Client: How does the starting design sit on its target, the DUF7768 domain-containing protein from Aurantimonas coralicida?

Target: METHKLAILCAPFRKRSAGDITRMKRAKSELLKRGWLPIFLPDTLVDVLDDDDDEQRVLAVAASSFFCRTMADFPDAEMVVVGLHMTVGMRSDVASWLDAGGPAPRNIADVIFNGEKEEVDDGGNH

Starting minibinder: MIMTIEELFEKLKKATKKGFGNLSPDELGEIIYYIKIGIENEKDEKNREKLKWYLMLFKEAEEEAQ

The two are predicted to dock like this:
């Protein structure tokens, strides 16, 4: 399937477990198969940020929030949450997305098993 | 109390911008109450789903405050 949607990934970044990393890798793979371009902004920053540096952490959180706020209006972009629980940073990302008018996020499991949201009224075809 | 969905979203936006850690337990409880009422009364599925996500965020903040 050709790429037609952006998945703005919301997932743990700091102090990730092996499980967190595996879930993200699987989520990206499954999204690609379904025609989504998965974007996880913190991946672009991993080589310049030290998670134990408080000033760099503030910058990373601000950058992530800015990205989520900015992408909330982008056509065919949806926020996809990956993970078993919400970190403080993930809550900030979701709040920034929602505050900017973004549609309700979806959990990765919902995207995998339920696909794209139906836009057509089931009864309206007649 | 009847609040429009737009007024509710503005209230939620102000609360998140203030910061979850800067909201008292009483403020969190009040916000959660209004979200639950909004979910019950809102007819637009898209808006209800947004409210459900806000509810989760504020409930987690309430748990951390205790």
């Amino acid at each position: 399937m050709e790429t037609h949607k952006l998945a703005i990934l919301c997932a743990p970044f700091r102090k990730r477990s092996a499980g967190d990393i595996t879930r993200m890798k699987r989520a990206k793979s499954e999204l690609l198969k379904r025609g989504w371009l998965p974007i996880f902004l913190p991946d672009t920053l991993v080589d310049v940020l030290d998670d134990d540096d408080d000033e760099q952490r503030v910058l990373a959180v601000a950058a992530s929030s800015f990205f989520c706020r900015t992408m909330a209006d982008f056509p065919d972009a949806e926020m996809v949450v990956v993970g078993l629980h919400m970190t403080v940073g993930m809550r900030s990302d979701v709040a920034s997305w929602l505050d900017a008018g973004g549609p309700a996020p979806r959990n990765i499991a919902d995207v995998i098993f339920n696909g794209e949201k139906e836009e057509v009224d089931d009864g309206g075809n007649h | 109390m009847i609040m429009t969905i737009e007024e509710l979203f503005e209230k939620l936006k102000k609360a998140t911008k203030k910061g979850f850690g800067n909201l008292s337990p009483d403020e969190l409880g009040e916000i959660i109450y209004y979200i639950k009422i909004g979910i019950e009364n809102e007819k637009d599925e898209k808006n209800r789903e947004k409210l459900k996500w806000y509810l989760m965020l504020f409930k987690e903040a309430e748990e951390e405050a205790q």

Consultant: All structures and binding effects here are computed, with no experimental test. The binder's third helix runs along the target's R91–D99 helical stretch and the loop after it. Binder K13 and T16, in the first helix, and F20, in a loop, add contacts to that stretch.

Client: Each step modifies the parent, the best design so far. What about the binder swaps F20L and M56V?

Consultant: F20 rests on target A95, and M56 on target M86. The pair is predicted to bind far worse. L20 has no lasting contact and V56 only grazes M86, so these smaller side chains probably fall short.

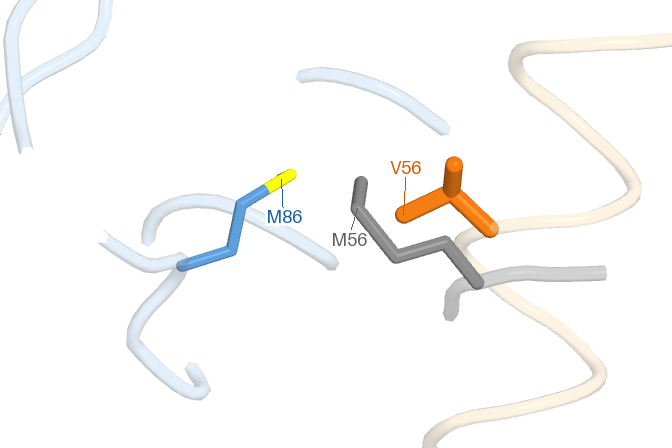
M56V beside target M86, with the old side chain gray, the new one orange and target residues blue. In every panel, a dashed line is a polar contact in that particular model; the text counts only contacts that most of the models share.

Client: And T16V with E49R?

Consultant: T16 touches target A95 and hydrogen-bonds to target D99, while E49 skims target A104. Predicted affinity falls sharply, and the model cannot place the binder reliably. Valine resembles threonine in shape but lacks its hydroxyl, a plausible cost, though R49 may contribute.

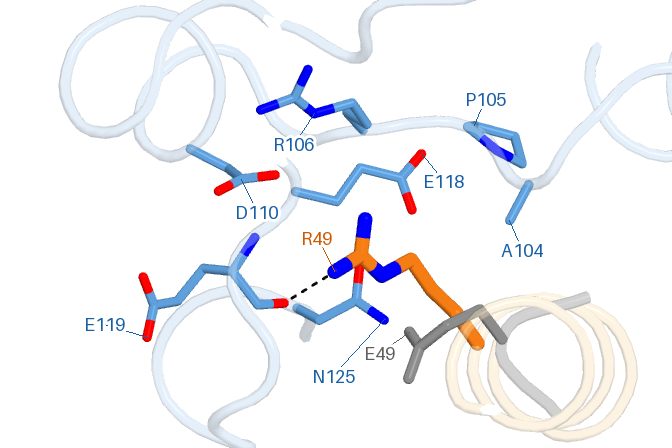
E49R with target A104, P105 and R106.

Client: What happens with T16R and W53M?

Consultant: Besides T16's link to target D99, this alters W53, which lies against target V81, A104, P105 and N107 and hydrogen-bonds to P105's backbone. The variant ranks far lower and docks differently. R16 meets target A109 and F113 and forms a salt bridge with D110, while M53 touches F113. These contacts apparently cannot replace the original ones.

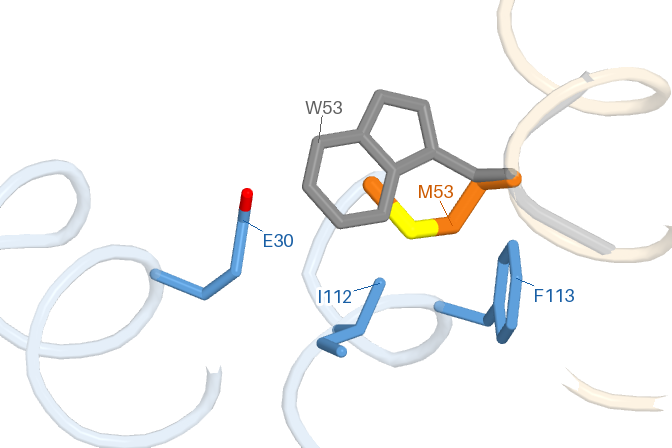
W53M near target I112 and F113, with the old binder overlaid on the new pose.

Client: How about Y54Q and M56F?

Consultant: Y54 leans on target L98 and hydrogen-bonds to D99, including its backbone; M56 contacts target M86. The calculation strongly disfavors the pair and yields no dependable pose. Glutamine can hydrogen-bond, but may lack the ring's reach and surface.

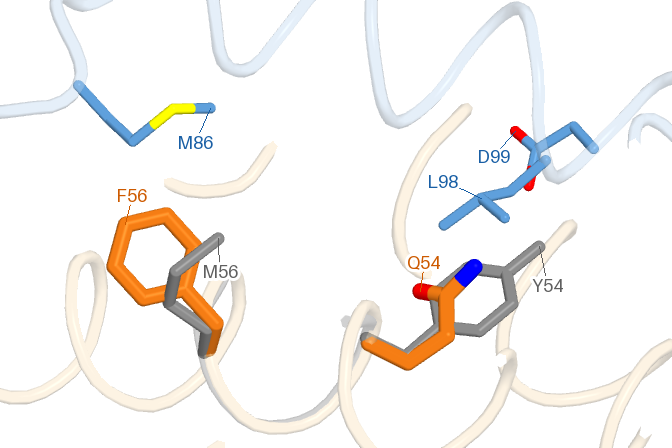
Y54Q and M56F overlaid on the parent's pose, with target M86, L98 and D99.

Client: W53I with E64R?

Consultant: W53 spans target V81 and the P105 loop, and E64 forms a salt bridge with target R91. These swaps are predicted to destabilize the complex greatly, leaving its arrangement uncertain. Isoleucine lacks tryptophan's broad ring and NH donor, and R64 could repel R91.

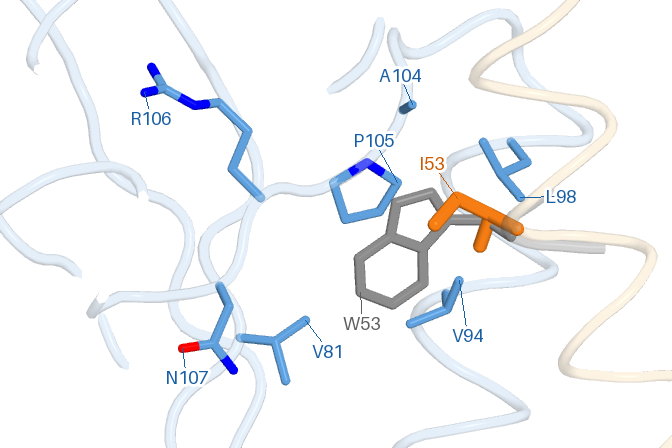
W53I with target V81, A104, P105 and N107.

Client: What if F20L comes with Y54F?

Consultant: F20 covers target A95, and Y54 engages target L98 and D99. Predicted binding is much worse, with no trustworthy placement. Phenylalanine keeps the ring but drops the hydroxyl. Since F20L retains a pose when paired with M56V, that hydroxyl may matter.

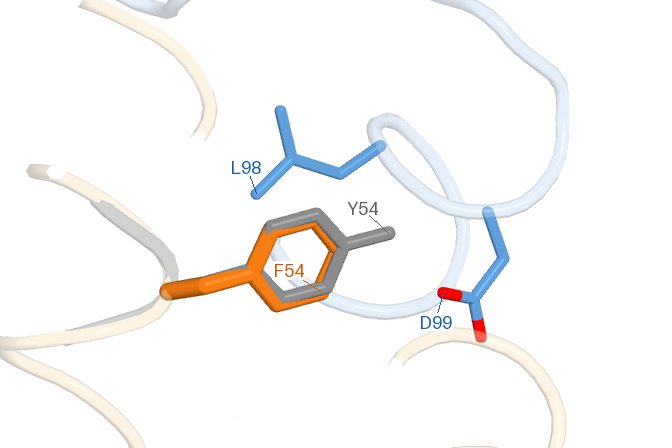
Y54F overlaid on the parent's pose, with target L98 and D99.

Client: And T16A plus F20K?

Consultant: Both original residues touch target A95, and T16 also bonds to target D99. The design ranks much lower, its docking unresolved. Alanine cannot supply that hydrogen bond, and lysine likely suits the nonpolar A95 poorly.

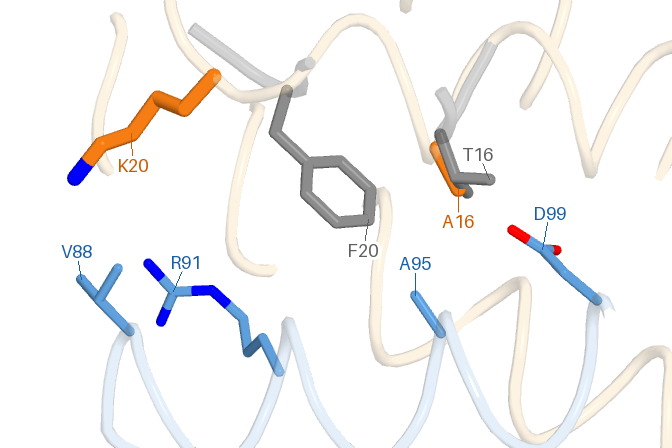
T16A and F20K overlaid on the parent's pose, with target R91, A95 and D99.

Client: What do K13A and K50F do?

Consultant: K13 lies against target D99, and K50 against target L98, P103 and A104. Predicted affinity falls steeply, and no credible pose emerges. Alanine removes a positive charge near D99, and a rigid ring may not fit where flexible K50 does.

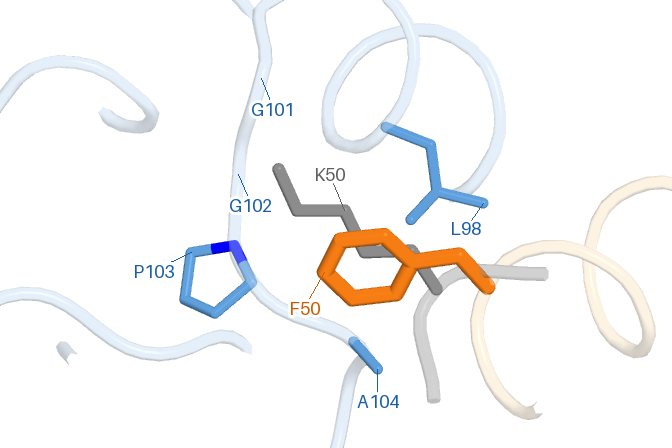
K50F with target L98, P103 and A104.

Client: K13D with E64Q?

Consultant: K13 neighbors target D99, while E64 pairs with target R91. This combination is heavily disfavored by the calculation, and the binder's position is unclear. D13 would put like charges together, and neutral Q64 cannot form a salt bridge.

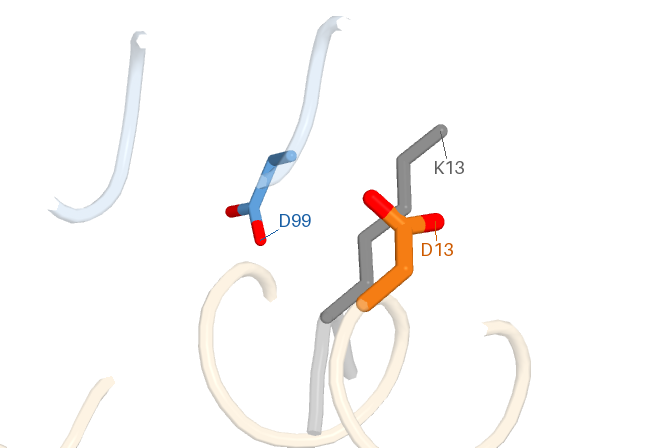
K13D with target D99.

Client: How do Y54L and E60P fare?

Consultant: Y54 contacts target L98 and D99; E60 lies along target R91 in a salt bridge. The variant is predicted to bind far worse and has no reliable placement. Leucine forfeits tyrosine's hydrogen bonds, and proline may distort the third helix.

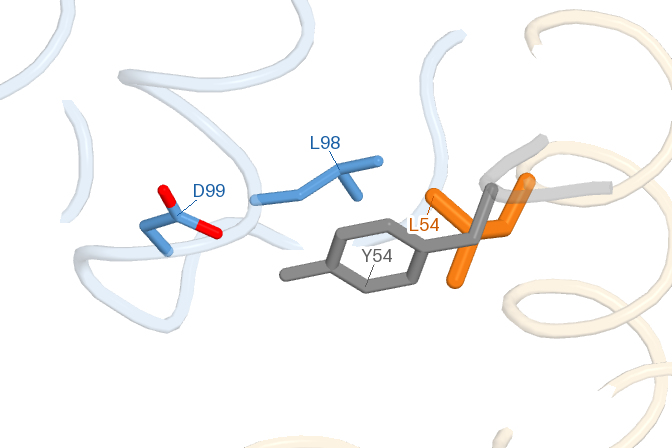
Y54L overlaid on the parent's pose, with target L98 and D99.

Client: And L57F with E60L?

Consultant: L57 nestles among target R91, V94 and A95, and E60 pairs with R91. Together they are predicted to destabilize the complex severely, with no settled pose. Phenylalanine may crowd that spot, while leucine offers R91 no polar partner.

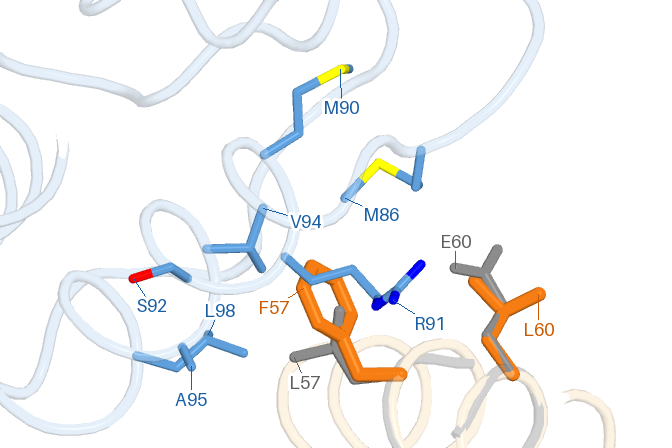
L57F and E60L overlaid on the parent's pose, with target R91, V94 and A95.

Client: What about W53Y and Y54N?

Consultant: W53 hydrogen-bonds to the backbone of target P105, and Y54 to target D99. The pair ranks far lower, and the model cannot settle on a fit. Both replacements can hydrogen-bond, but probably not with the same geometry.

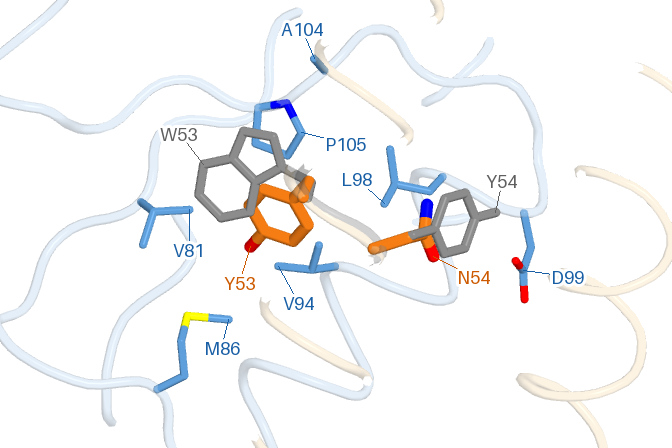
W53Y and Y54N overlaid on the parent's pose, with target L98, D99 and P105.

Client: I35L with K46E?

Consultant: I35, in the second helix, has no persistent target contact, and K46, in the third, just brushes target E119. Predicted affinity rises, making this the new parent. L35 stays off the target, but E46 touches target P103 and hydrogen-bonds to A104's backbone. Binder W53 loses contact with A104, and E60 stops lying along target R91, though their salt bridge remains. Glutamate can accept a backbone hydrogen bond as lysine cannot, which may explain the gain, but L35 could also help.

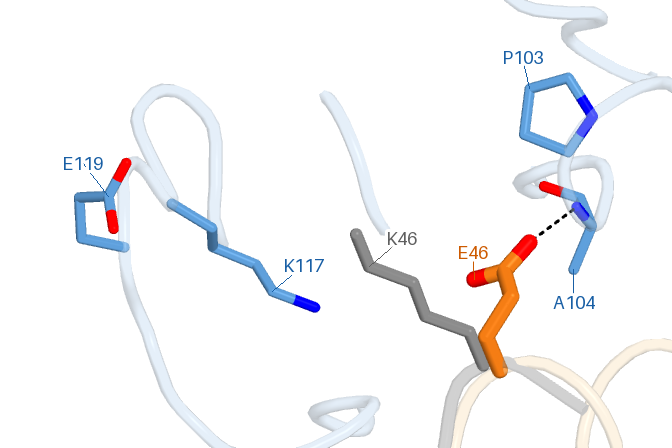
K46E with target P103, A104 and E119.

Client: On that parent, what about E45I and E60S?

Consultant: E45 hardly reaches target G123; E60 touches target M86 and forms its salt bridge with R91. The swaps are predicted to stabilize the complex, and both carry forward. I45 makes no consistent contact, S60 hydrogen-bonds to R91, and binder A61 now meets R91 too. Small, polar serine may let the arginine settle closer, although I45's share is unknown.

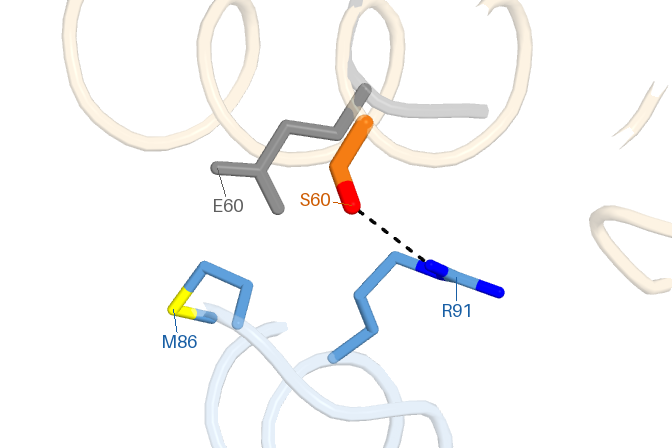
E60S with target M86 and R91.

Client: And E46L with E49W?

Consultant: E46 bonds to the backbone of target A104, which E49 only skims. The result ranks far below the parent. L46 holds no regular contact and W49 scarcely reaches A104, though binder W53 regains it. The lost hydrogen bond is a likely cause, but the tryptophan could share the blame.

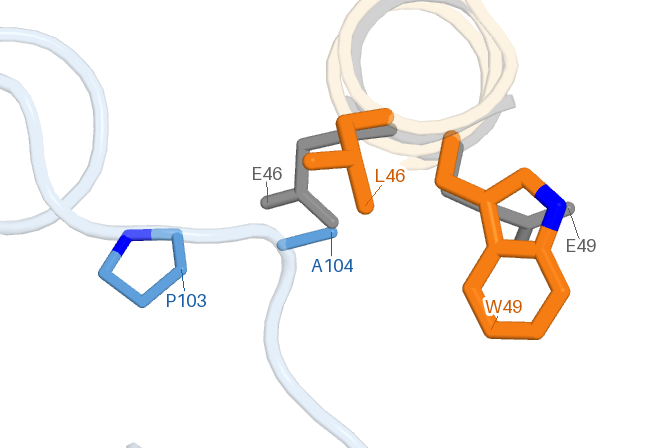
E46L and E49W with target P103 and A104.

Client: How about L57I with E64L?

Consultant: L57 now sits among target M86, R91, V94 and A95, and E64 pairs with R91. Predicted affinity drops substantially. I57 keeps the same neighbors, but L64 only grazes R91, and binder A61 loses it. The missing salt bridge may be responsible, though isoleucine's branching could also hurt.

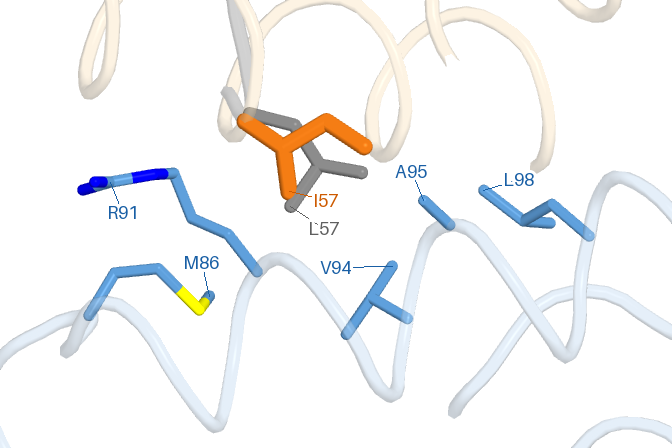
L57I with target M86, R91, V94 and A95.

Client: Which design is best overall?

Consultant: The one carrying I35L, E45I, K46E and E60S. It ranks far above the start, with a confidently modeled interface.

Final sequence: MIMTIEELFEKLKKATKKGFGNLSPDELGEIIYYLKIGIENEKDIENREKLKWYLMLFKSAEEEAQ

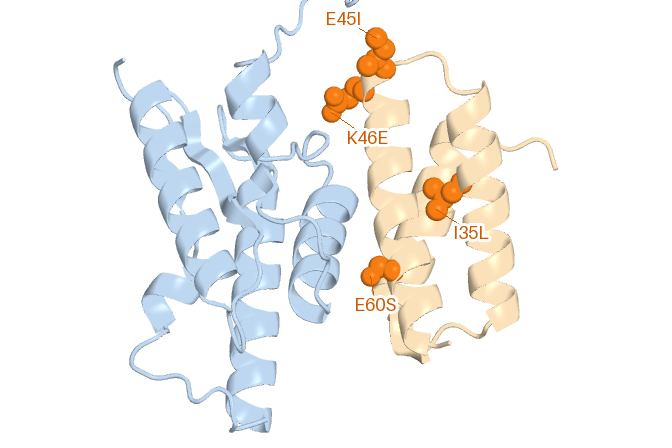
The final complex, with the target pale blue, the binder pale orange and the changed side chains as orange spheres.

Client: So what does this target want from a binder?

Consultant: Swaps come in pairs, so individual roles are inferred. The predictions favor binder T16 and Y54 offering hydroxyls to target D99, with positive K13 nearby. They favor F20 and L57 as nonpolar cover around target A95. At the target's P103–N107 loop, they favor flexible K50, W53's broad ring and backbone hydrogen bond, and an acceptor such as E46. Target R91 appears best served by small, polar S60, neighboring A61 and acidic E64.

The calculations argue against stripping those hydrogen-bonding groups, shrinking the aromatic rings, reshaping L57, putting proline in the third helix, or facing target D99 or R91 with a like charge.